The target is a carrier domain-containing protein from Halodesulfovibrio, possibly just one domain of it: MESRFQNIRNVINALFEDKFGIDLIKNGFEKDNFFGKSVQLCASDVVYIFFELEKKYSISLTPDIQSKKFYTLDGLSEIIRNKLP

The starting design is a 94-residue minibinder: MREEERRRREEEERERRERIRRLARLLVKASFEYLEDRPGNDLEAGIEALIEGLRRIKRLDPELYRDMVAGIEEYFEENGIDVEEFRRGVRELQ

Structure prediction before any mutation:
Amino acid sequence: MESRFQNIRNVINALFEDKFGIDLIKNGFEKDNFFGKSVQLCASDVVYIFFELEKKYSISLTPDIQSKKFYTLDGLSEIIRNKLP
Amino acid sequence: MREEERRRREEEERERRERIRRLARLLVKASFEYLEDRPGNDLEAGIEALIEGLRRIKRLDPELYRDMVAGIEEYFEENGIDVEEFRRGVRELQ
């Protein structure tokens, strides 16, 4: 049985794999910064992910881009979980 | 009734474009602040990475791409960064 956190993390991970060709969970990058050498995304990639996730969950993520947590798979998953009822 | 609906749609489109530009500026800033904390990173390398990312986004969502380019240019202009290097890279994506 998967928790809400795990379900959200799997959704984000699938988005990374489908659009950028990287499986963050398989590679063990769950806590690596998206801009770091392991993940190697740039700002435009993160803007794309931002809008896709806002659309999917019907939430606002604008305040959260100031948090360092936003830029890791696990951190972003926790942020989204805390915004859902 | 039809006119109110068209006006509302036009305002939503404008708001979406403005939001994309603002987010592009904020996220470019965040990415460059991260790069500044790492040895070996510099502005030229950051711009090259950004152009590679924009190549990806151009294929995934061309409308988003155009608004992101505009927002990034605004960021460079606001921060006194020579925007011509970035513009050359964007022209190569055409």

The binder's three helices meet a largely hydrophobic site built from target V46, V47, Y48, F50, F51, I65 and Y71. Polar S44, D45 and E54 and a loop carrying F35 border it. Mutations always refer to the binder, and each mutant is made from, and compared with, the current lead. All structures and effects come from computation, with none measured experimentally.

L60 rests against target K19 and Y48, and L64 against target Y48 and F51. What does L60V+L64K do?

Result: It is predicted to impair binding. V60 makes no steady contact and K64 keeps only F51. Losing the leucine cover over Y48 probably costs hydrophobic packing.

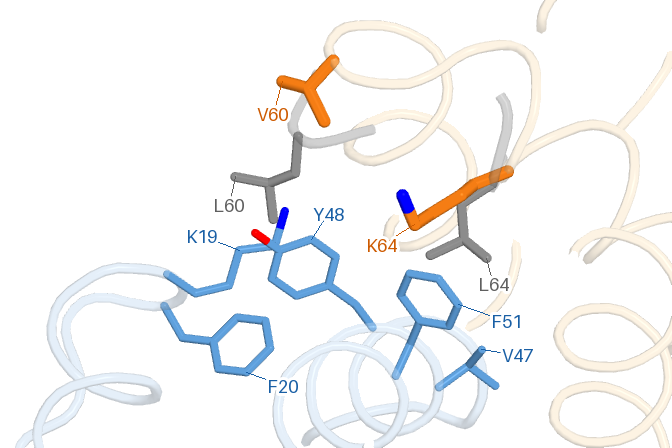
L64K and L60V near target K19, Y48 and F51, with old side chains gray, new ones orange and target residues blue. Throughout, dashed lines are the polar contacts of just the one model drawn; the description keeps to bonds found in a majority of the models.

L26 touches target I65, Y34 lies along target N33, F35 and G36, and R56 forms a salt bridge with target D45. How does L26E+Y34A+R56Y fare?

Result: The modelled interaction gets much weaker. A34 retains only F35, Y56 loses the salt bridge, and E26 puts a charge against nonpolar I65. Any of these could contribute.

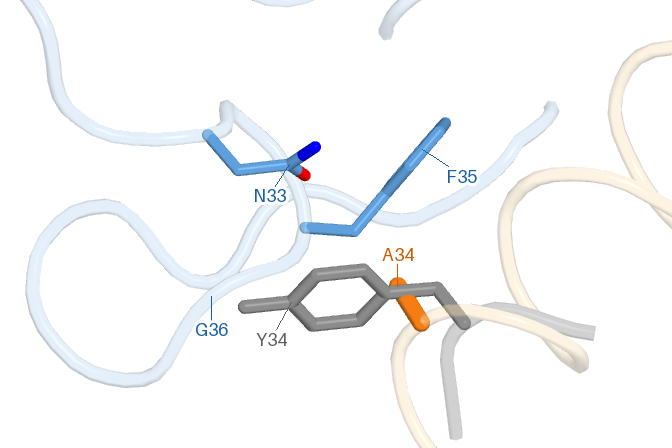
Y34A beside target N33, F35 and G36.

In helix 1, D37 has no steady target contact, while I57 in helix 2 packs against target S44 and Y48. What about D37E+I57L?

Result: This mutant is more likely to bind, by the model, and becomes the current lead. L57 keeps the same partners, E37 still has none, and binder D61 now reaches target Y48. Leucine may fit the helix better than β-branched isoleucine, though neither mutation is isolated.

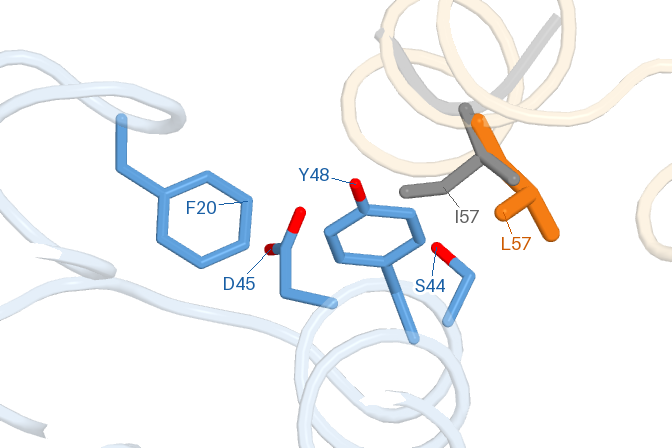
I57L beside target S44, D45 and Y48.

L23 sits on target F50 and F51, and L57 on target S44 and Y48. What happens with L23Q+L57H?

Result: Predicted binding is about the same, so the lead stays. Q23 hydrogen-bonds to target E54 and T62 but leaves F51, and H57 hydrogen-bonds to target S44 and D45. The new bonds may only repay the cost of burying polar groups.

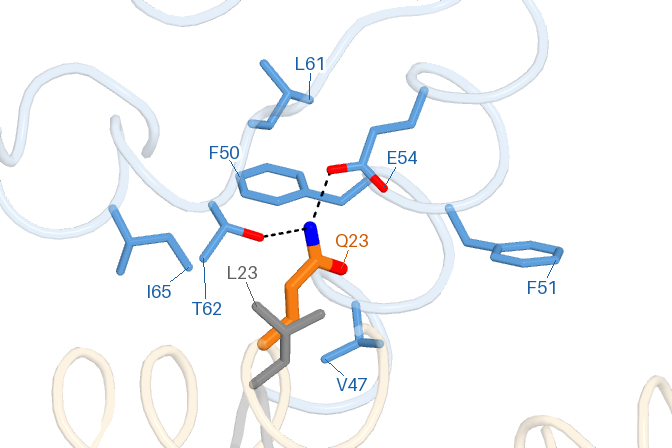
L23Q among target F50, F51, E54 and T62.

The backbone of G53 hydrogen-bonds to target S44, R56 pairs with target D45, and L60 contacts target K19 and Y48. What follows from G53Y+R56T+L60I?

Result: Binding becomes far less likely, by the model, which finds no reliable docking arrangement. A tyrosine may not fit where glycine approaches so closely, and threonine cannot form the salt bridge.

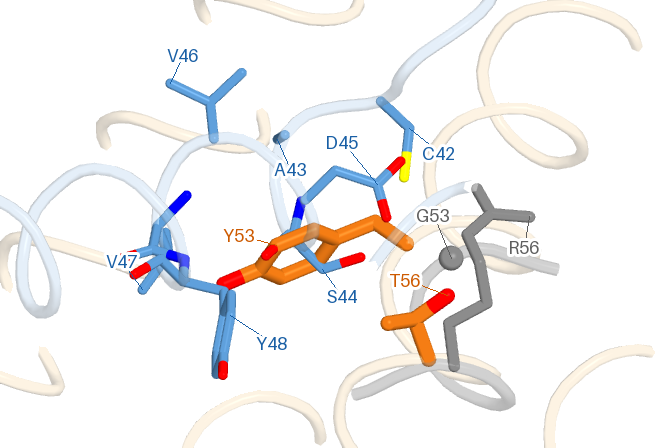
G53Y and R56T, overlaid on the earlier design's pose, near target S44 and D45.

S31 in helix 1 touches target F35, and G53 lies against target S44. How does S31A+G53N compare?

Result: It is predicted to impair binding severely, and the binder's placement is uncertain. Even asparagine may be too large at 53, although S31A could share responsibility.

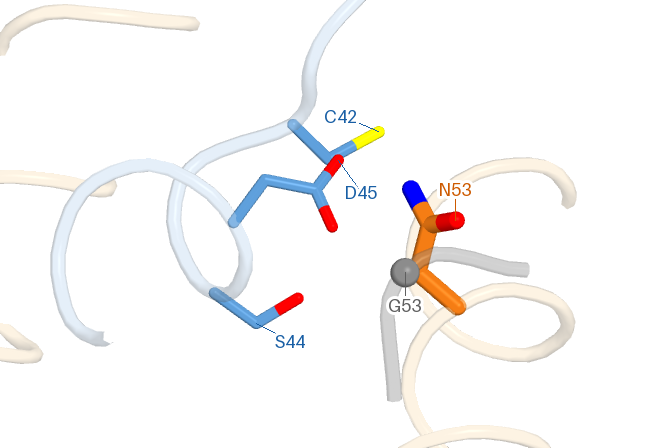
G53N near target C42, S44 and D45.

M68 in helix 3 contacts target A43, S44 and V47, and G53 also meets S44. What does G53W+M68K do?

Result: The modelled interaction gets far weaker, with no dependable pose. All three mutants replacing G53 share this outcome, suggesting there is no room for a side chain, though each carries other mutations.

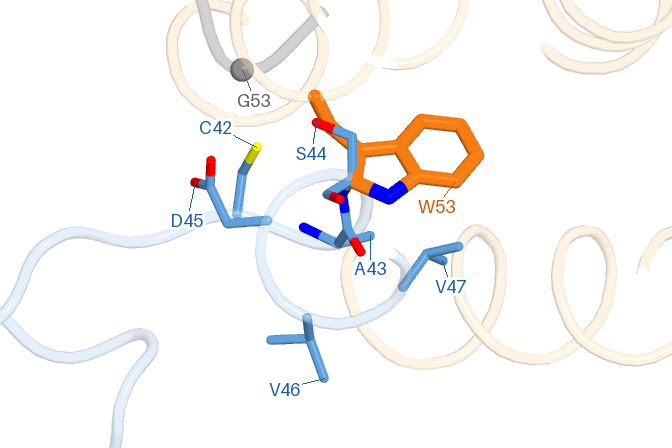
G53W, overlaid on the earlier design's pose, near target A43, S44 and V47.

A30 only grazes target F35 and Y71, and L50 only grazes target C42, A43 and S44. What comes of A30L+L50T?

Result: The pair is predicted to improve binding and becomes the current lead. L30 packs against both aromatic rings, plausibly filling a gap, while T50 stays marginal. Binder Y34 gains a hydrogen bond to target N33, and binder R38 gains one to the backbone of target Q40.

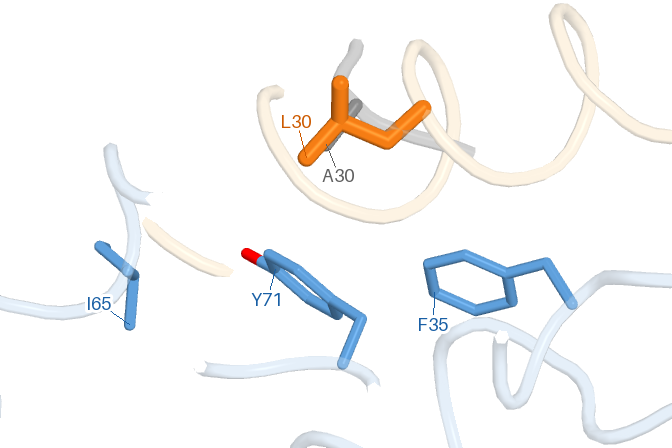
A30L near target F35, I65 and Y71.

L26 contacts target I65, V28 contacts target A43, and loop residue R38 hydrogen-bonds to the backbone of target Q40 and L41. How does L26I+V28Y+R38F perform?

Result: By the model, it is much less likely to bind. I26 and Y28 keep their partners, but F38 cannot make arginine's hydrogen bonds, and binder L30 loses both aromatic contacts. The bulky Y28 may also disturb how helix 1 sits.

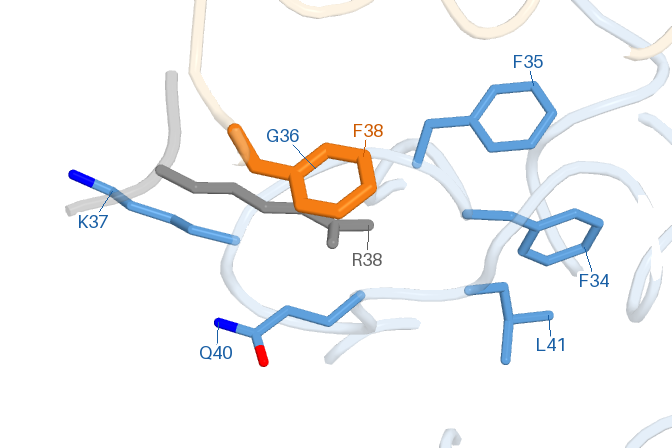
R38F beside target F35, Q40 and L41.

L30 packs against target F35 and Y71, and L57 against target S44 and Y48. What is the effect of L30A+L57I?

Result: The modelled interaction weakens sharply. A30 no longer reaches F35, and binder Y34 loses its hydrogen bond, while I57 keeps the same partners. This supports a role for one or both leucines in the earlier gains.

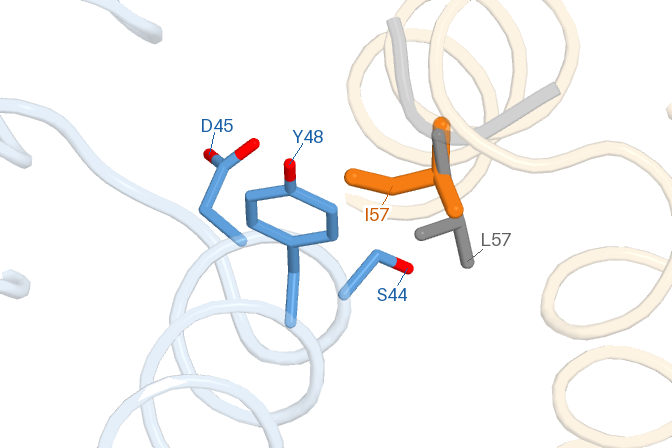
L57I beside target S44, D45 and Y48.

R56 pairs with target D45, and L64 covers target V47 and F51. What about R56I+L64A?

Result: A large loss of binding is predicted. I56 and A64 hardly touch the target, and binder D61 leaves target Y48. Losing both a charge pair and hydrophobic packing is the likely cause.

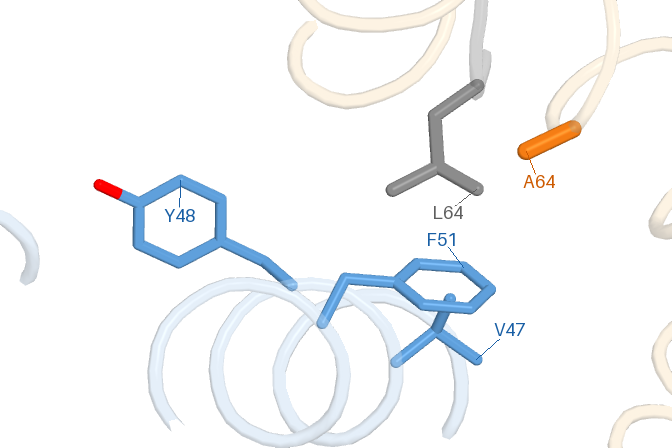
L64A near target V47, Y48 and F51.

S31 touches target F35, while E36 in helix 1 and V69 in helix 3 have no steady target contacts. How does S31I+E36R+V69A fare?

Result: This mutant is far less likely to bind, by the model. I31 adds contact with target C42, but binder Y34 and R38 lose their hydrogen bonds to target N33 and Q40. Isoleucine may crowd this region, or the other mutations may affect the binder's fold.

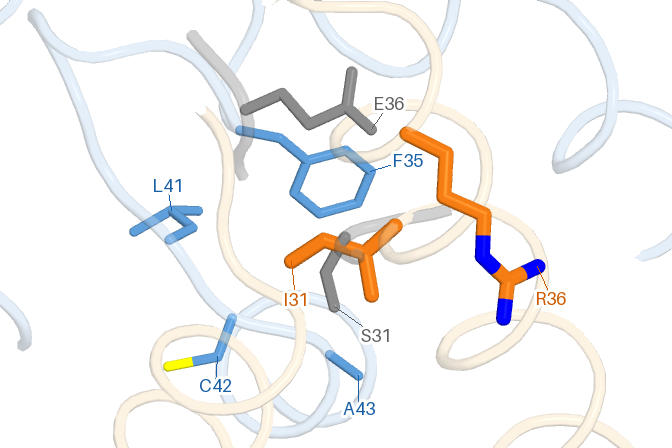
S31I and E36R, with target F35, L41, C42 and A43.

R2 and R7, near the binder's N terminus, make no steady target contact. What does R2S+R7E do?

Result: The modelled interaction is essentially unchanged, and the lead stays. The new residues are also out of reach, which probably explains why the change of charge matters little.

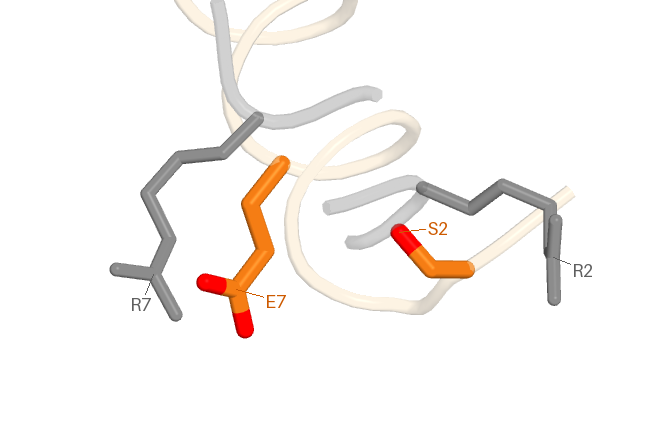
R2S and R7E, with no target residue close enough to draw.

L26 contacts target I65, S31 contacts target F35, and M68 contacts target A43 and V47. What happens with L26Y+S31D+M68G?

Result: The modelled interaction gets stronger, making this the current lead. D31 keeps F35, adds target C42 and A43, and hydrogen-bonds to the A43 backbone. Y26 stays on I65, and G68 has no steady contact. Aspartate suits the exposed backbone NH groups typical of a helix's start, a plausible explanation, although the three effects cannot be separated.

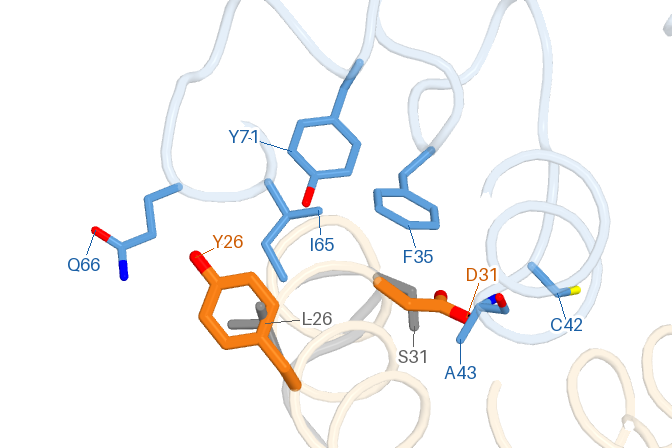
S31D and L26Y near target F35, C42, A43 and I65.

In the binder's loop, R38 now hydrogen-bonds to the backbone of target F35, and P39 touches target Q40. How does R38K+P39N compare?

Result: It is about as likely to bind, by the model, and is not carried forward. K38 bonds to the backbone of target F35 and L41 and takes over the Q40 contact that N39 lacks. Lysine apparently can stand in for arginine as a donor.

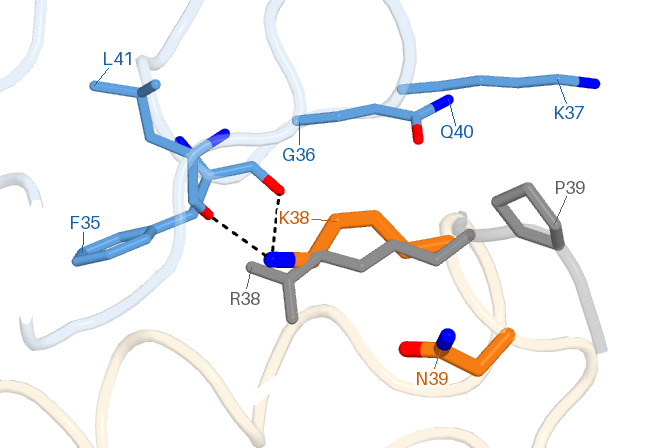
R38K and P39N beside target F35, Q40 and L41.

A24 skims target V47, R59 has no steady contact, and L60 rests on target K19 and Y48. What follows from A24R+R59K+L60M?

Result: These mutations are predicted to impair binding greatly. The pose shifts, M60 trades target K19 for F20, and binder R19 loses its bonds to target E54 and T62, although binder R22 picks up E54. R24 makes no steady contact, but its bulk may force the shift.

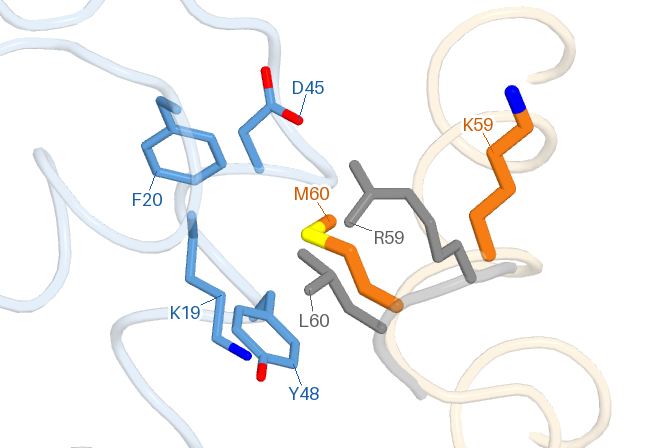
L60M and R59K near target K19, F20, D45 and Y48.

R38 bonds to the backbone of target F35, and L57 contacts target S44 and Y48. What does R38L+L57I do?

Result: The modelled interaction gets weaker. L38 has no steady contact, I57 keeps its partners, and binder D31 loses its hydrogen bond to target A43. Removing the donor at 38 may loosen this edge, though isoleucine at 57 could also contribute.

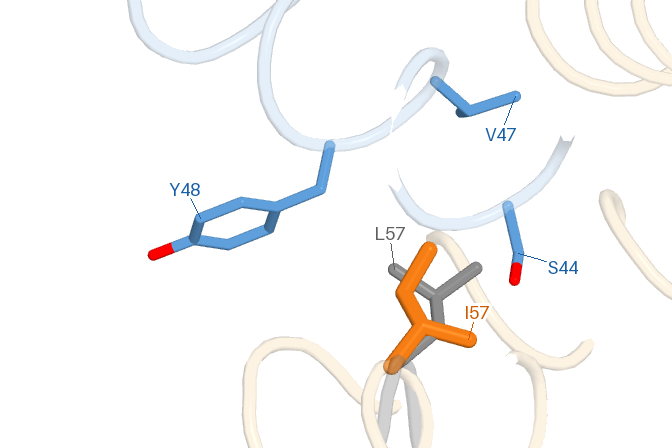
L57I beside target S44, V47 and Y48.

The best design carries L26Y+A30L+S31D+D37E+L50T+I57L+M68G. It has a confidently predicted interface and is far more likely to bind than the start, by the model: MREEERRRREEEERERRERIRRLARYLVKLDFEYLEERPGNDLEAGIEATIEGLRRLKRLDPELYRDGVAGIEEYFEENGIDVEEFRRGVRELQ

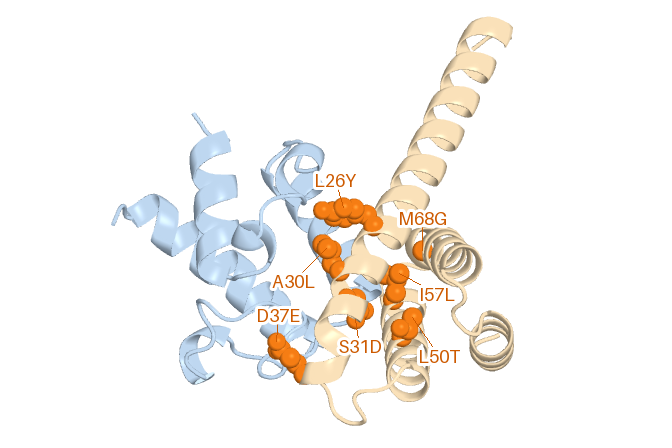
The final complex, with the target pale blue, the binder pale orange and side chains that differ from the start as orange spheres.

The predictions favor a binder that covers the target's hydrophobic face with I20, L23 and L27, places leucine at 30 against target F35 and Y71, and keeps leucines at 57, 60 and 64 around target Y48. At the rim they favor R19 for target E54 and T62, R56 for target D45, Y34 along the target's F35 loop, D31 at the backbone of target A43, and arginine or lysine at 38. Glycine at 53 appears to allow a close approach to target S44.

They disfavor side chains at 53, smaller residues at 30, 60 or 64, isoleucine at 57, and loss of the positive side chains at 38 or 56. Since every mutant combines mutations, these individual preferences remain inferences.